Researcher: The target is the putative HTH-type transcriptional regulator YdfH from Planctomycetia: MAVNRIAAAKPSKTNGKAQPDVGTRLSEQVYESLVEMIVRGKLEPGQTVSEVELARLLSVSRTPIHEAVKQLVKDGLVVQAANRRPVVVSFGPEDVRDIYEMRRILESEAAAKAADRIDRPTIQRLSASLDDFRQSQPTAASISVWVKLDDEFHSAIASAAGSPRLAADIVRYRMMNRVFNRSHTDAGILQQAAQEHQAILDALRERDADAARRAMCEHLEEWQRFFANHLR

The starting binder is a nanobody: QVQLQESGGGLVQPGGSLRLSCAASGFIISNGMMSWVRQAPGEGREWVSSITLTLDLTFYAKSVKGRFTIARDNVKNTLYLLMDSLKSDDTAVYYCAKLFMIGGRDEYSWGQGTQVTVSS

Where do they meet?

Modeller: Mainly on a helical surface including target L26, Q29, S33, M37 and L58, and the adjoining loop from S59 to S61. Numbering is sequential along each chain, without an antibody scheme. All structures and binding effects here are computed predictions, not measurements.

Researcher: The first step changes binder G to E at position 32 and G to A at position 104. What happens?

Modeller: G32 in CDR1 grazes target L58 and S59, and G104 in CDR3 grazes S61. The pair is predicted to impair binding severely, so the start stays. No reliable pose emerges. Either site may need glycine's smallness or flexibility.

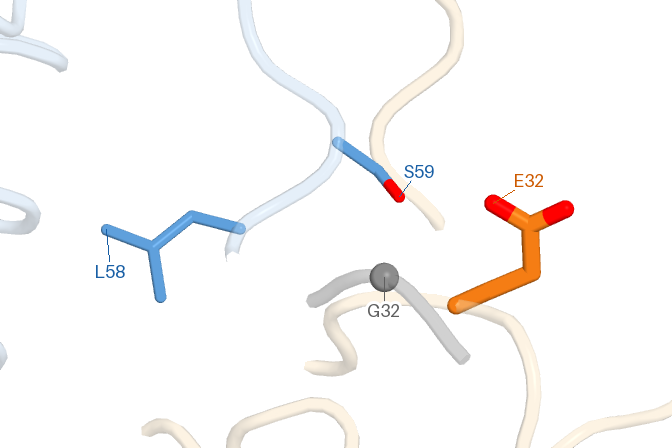
G to E at position 32, overlaid on the earlier pose, with the old residue gray, the new orange, and target L58 and S59 blue. These views use one predicted model apiece and draw its polar contacts as dashes; the description keeps to bonds found in a majority of the models.

Researcher: What about T to E at position 52?

Modeller: T52 in CDR2 rests against target L58. Predicted affinity is much higher, making this the best design so far. E52 still touches L58, but the pose shifts. Binder W47 gains target R25, and binder L55 gains S33 and a backbone hydrogen bond to R40, while binder L57 and F59 lose some packing. The longer polar side chain may favor this new seating.

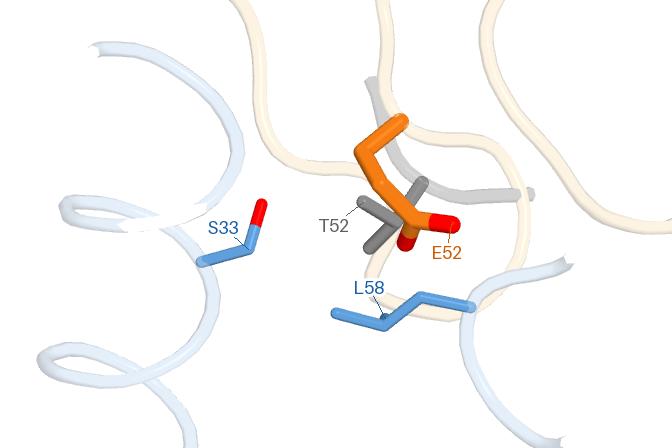
T to E at position 52, with target S33 and L58.

Researcher: With E52 carried forward, what does G to K at position 26 do?

Modeller: Binder G26 in CDR1 has no lasting target contact. The replacement is predicted to be neutral and is not kept. Lysine finds no partner either, which probably explains it.

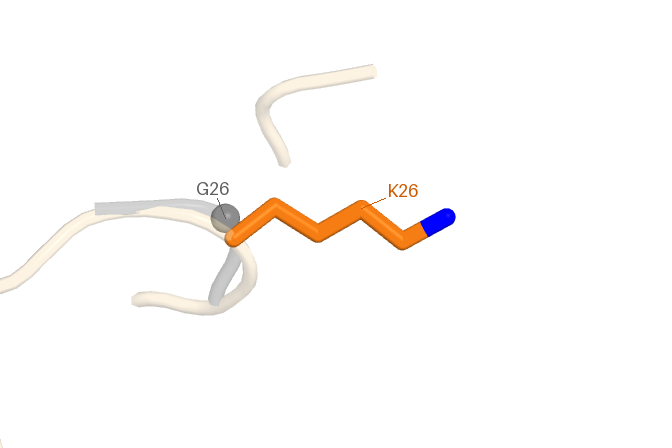
G to K at position 26, with no target residue close enough to draw.

Researcher: And E to F at position 52?

Modeller: E52 touches target L58. Phenylalanine is inferior by the score, so glutamate stays. The ring reaches target Q29, V30 and S33 as well as L58, but binder M33 and F59 lose Q29, and L55 loses S33. It seems to gain contacts at its neighbors' expense.

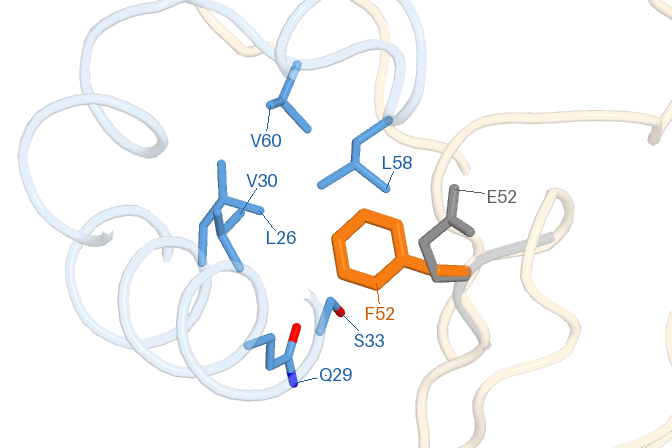
E to F at position 52, with target Q29, V30, S33 and L58.

Researcher: How about M to F at position 33 with M to V at position 101?

Modeller: Binder M33 in CDR1 lies against target Q29, and M101 in CDR3 against V60 and S61. The pair is predicted to improve binding, and both join E52 in the best design so far. F33 spans target L26, Q29, V30 and V60, V101 keeps the methionine's partners, and binder L99 gains V60. The ring plausibly fills a largely hydrophobic patch, though neither replacement can be credited alone.

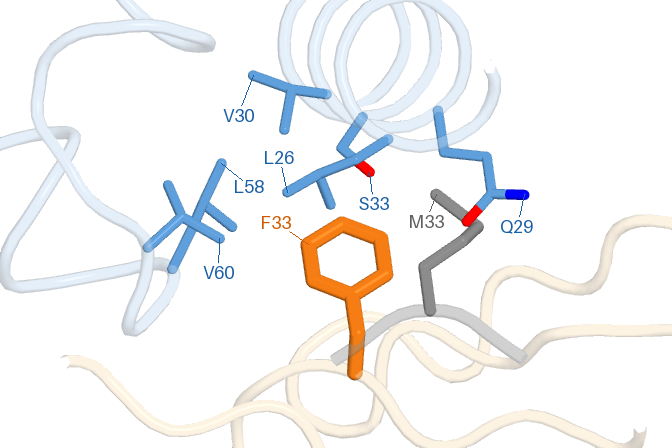
M to F at position 33, with target L26, Q29, V30 and V60.

Researcher: What follows from D to Y at position 106 and Y to L at position 108?

Modeller: In CDR3, D106 touches target L26 and hydrogen bonds to the backbone and side chain of S61, while Y108 covers V22. Predicted affinity is far lower, and both are dropped. Y106 retains those contacts, but L108 meets target Q19 instead, binder L99 loses V60, and V101 loses S61. Extra bulk at 106 or the missing ring at 108 may displace the loop.

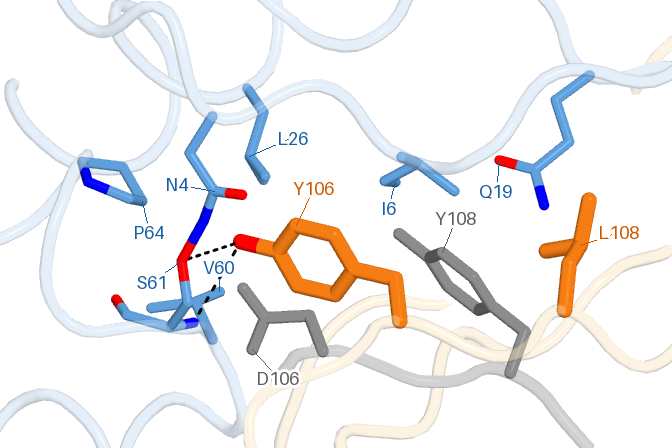
D to Y at position 106 and Y to L at position 108, with target Q19, L26 and S61.

Researcher: What of E to Q at position 52?

Modeller: E52 sits against target L58. The replacement is predicted to be harmless, without a gain, so E52 remains. Glutamine makes the same contact, suggesting that length and polarity matter more here than charge.

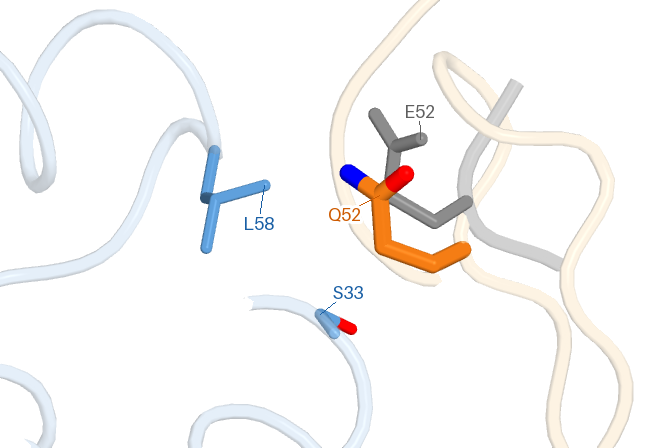
E to Q at position 52, with target S33 and L58.

Researcher: And I to A at position 102?

Modeller: I102 in CDR3 makes no persistent target contact. Predicted affinity is about the same, and isoleucine stays. Alanine makes none either, so this side chain appears to contribute little.

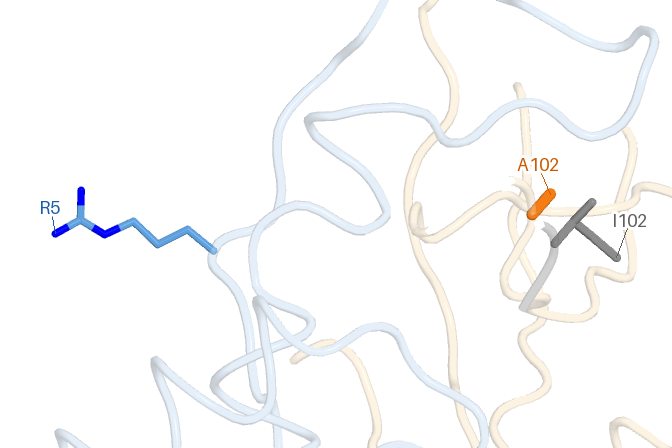
I to A at position 102, with target R5.

Researcher: How does Y to W at position 108 fare?

Modeller: Y108 leans on target V22. This step is predicted to be neutral and is not carried forward. Tryptophan also covers V22, so either aromatic side chain seems adequate against that small hydrophobic residue.

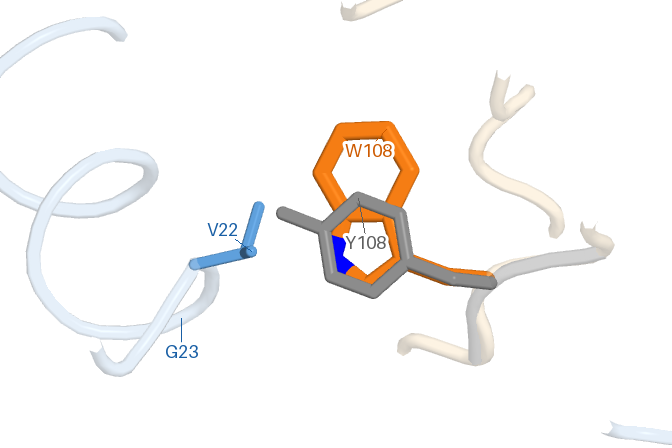
Y to W at position 108, with target V22 and G23.

Researcher: What about L to D at position 55 plus I to D at position 102?

Modeller: L55 in CDR2 nestles among target S33, M37, R40 and K42, its backbone hydrogen bonding to R40, while I102 has no regular partner. The pair is predicted to be deleterious and is set aside. D55 trades those contacts for salt bridges with R40 and K42, and D102 stays unengaged. Exposed charge pairs may not repay the lost packing.

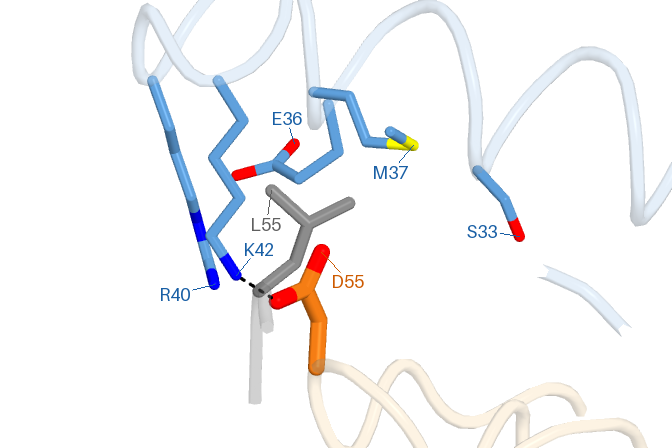
L to D at position 55, with target S33, M37, R40 and K42.

Researcher: And L to D at position 55 alone?

Modeller: L55 starts with the same packing and backbone bond. Predicted affinity is again lower, so leucine stays. Aspartate makes only a salt bridge with target K42. This replacement is enough to cause a loss, probably because target M37 and the hydrocarbon stems of R40 and K42 suit a nonpolar partner.

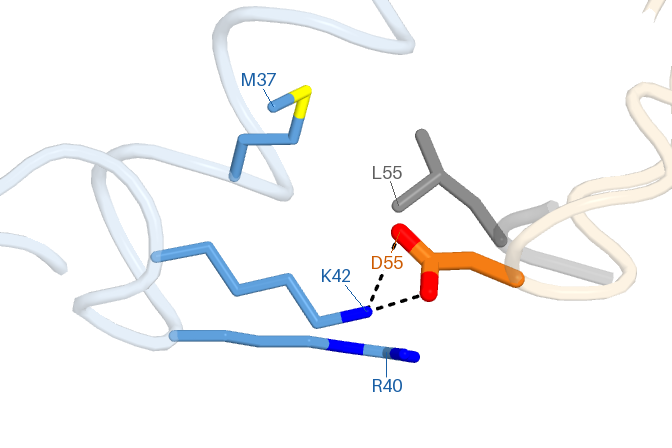
L to D at position 55, with target M37, R40 and K42.

Researcher: What does D to F at position 106 do alongside Y to L at position 108?

Modeller: D106 touches target L26 and hydrogen bonds to S61, and Y108 meets V22. The combination is predicted to be very harmful and is discarded. The binder cannot be placed with confidence. Phenylalanine's side chain cannot replace aspartate's hydrogen bonding, but both steps that alter position 106 include L108, so the cause stays unresolved.

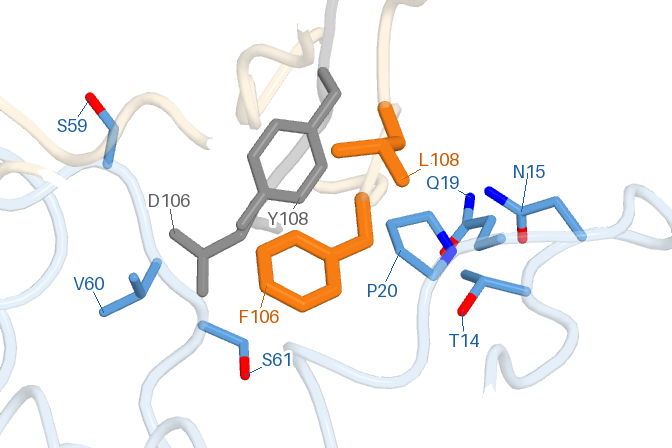
D to F at position 106 and Y to L at position 108, with target Q19, V60 and S61.

Researcher: How about F to G at position 33 with E to D at position 52?

Modeller: Binder F33 covers target L26, Q29, V30 and V60, and E52 meets L58. This variant is far inferior by the score, leaving the best design so far unchanged. There is no dependable pose to inspect. Removing the ring could leave a cavity, and aspartate may be too short, but their effects cannot be separated.

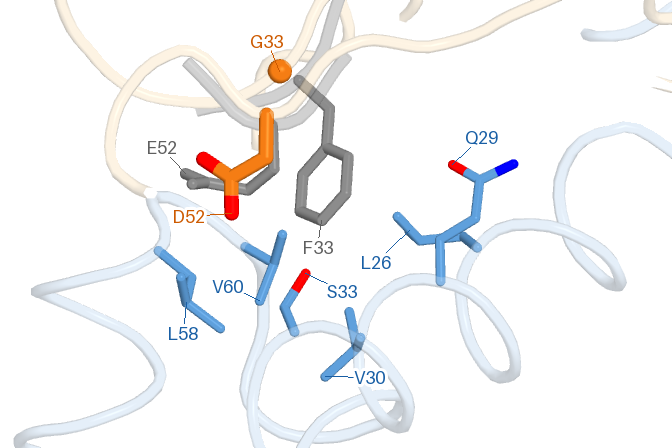
F to G at position 33 and E to D at position 52, overlaid on the earlier pose, with target L26, Q29, V30, L58 and V60.

Researcher: And G to N at position 32 with F to N at position 59?

Modeller: Binder G32 brushes target L58 and S59, while binder F59 in CDR2 lies across target Q29 and E32. Together the replacements are predicted to impair binding greatly, and neither is kept. N32 only skims S59, and N59 swaps packing for a hydrogen bond to target E32. Binder N31's hydrogen bond to S59 gives way to a backbone one. Lost aromatic packing or a disturbed CDR1 could be responsible.

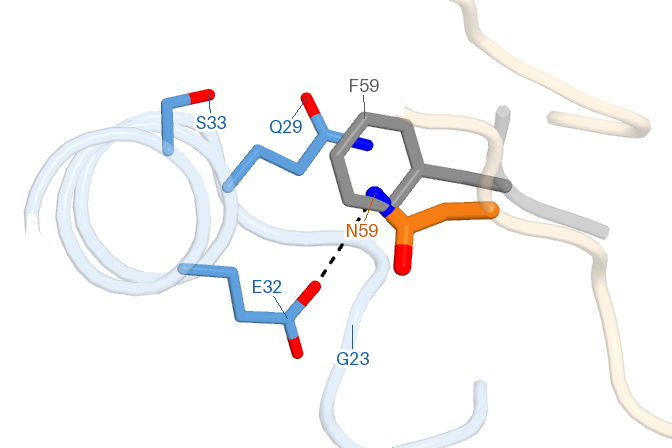
F to N at position 59, with target Q29, E32 and S33.

Researcher: What happens with I to E at position 102?

Modeller: I102 has no stable target contact. Predicted affinity is essentially unchanged, and isoleucine is retained. Glutamate is also unengaged, so the position appears to tolerate charge as well as shortening.

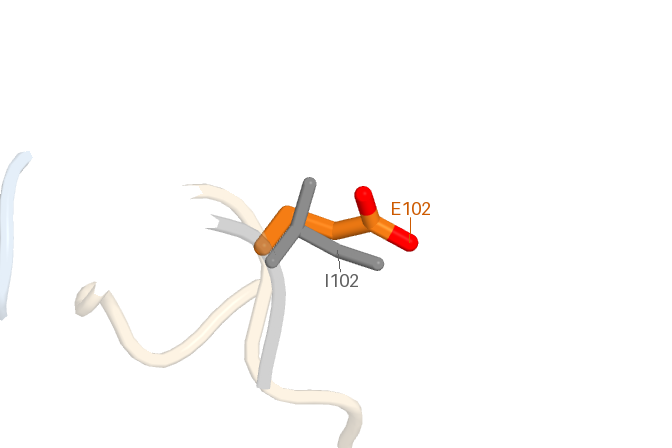
I to E at position 102, with no target residue close enough to draw.

Researcher: What about F to Q at position 33 and F to K at position 59?

Modeller: Binder F33 contacts target L26, Q29, V30 and V60, and binder F59 contacts target Q29 and E32. The pair is predicted to be strongly deleterious and is dropped. Q33 scarcely reaches Q29, while K59 hydrogen bonds to that residue's backbone and still touches E32. Uncovering the hydrophobic patch is a likely cost, though either replacement could contribute.

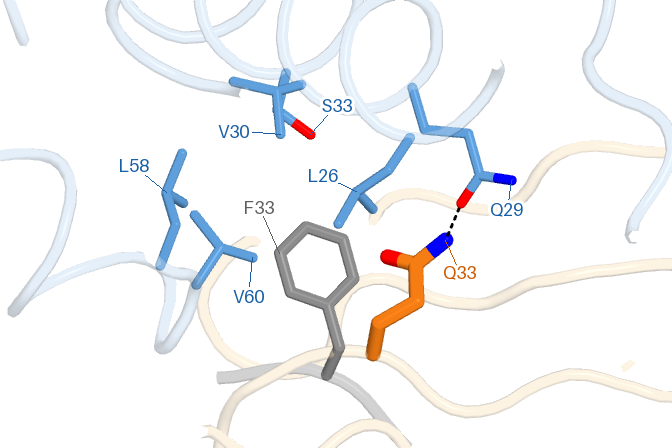
F to Q at position 33, with target L26, Q29, V30 and V60.

Researcher: Which design ranks highest overall?

Modeller: The one carrying F33, E52 and V101, with a confidently modelled interface and predicted affinity far above the start: QVQLQESGGGLVQPGGSLRLSCAASGFIISNGFMSWVRQAPGEGREWVSSIELTLDLTFYAKSVKGRFTIARDNVKNTLYLLMDSLKSDDTAVYYCAKLFVIGGRDEYSWGQGTQVTVSS

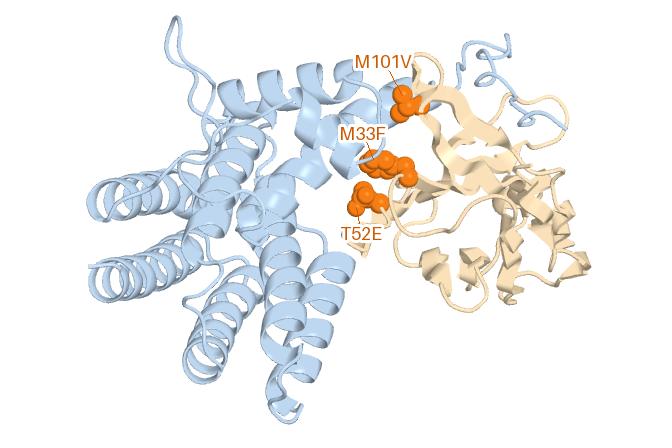
The final complex, with the target pale blue, the binder pale orange, and side chains differing from the start as orange spheres.

Researcher: What does this target want from a binder?

Modeller: The predictions favor a hydrophobic center, with an aromatic ring at binder position 33 over target L26, V30 and V60, supported by L99 and V101. In CDR2 they favor glutamate or glutamine at 52 beside target L58, leucine at 55 against M37 and R40, and phenylalanine at 59 across Q29 and E32. The preferred design also has an aromatic at 108 on target V22, and hydrogen bonds from binder N31, S50 and D106 to target S59, Q29 and S61, respectively. Binder positions 26 and 102 look tolerant.

The predictions disfavor phenylalanine at 52 despite its extra contacts, and aspartate at 55 despite the nearby positive charges. From paired replacements only, they also caution against removing the rings at 33, 59 or 108, putting a ring at 106, or enlarging the glycines at 32 and 104.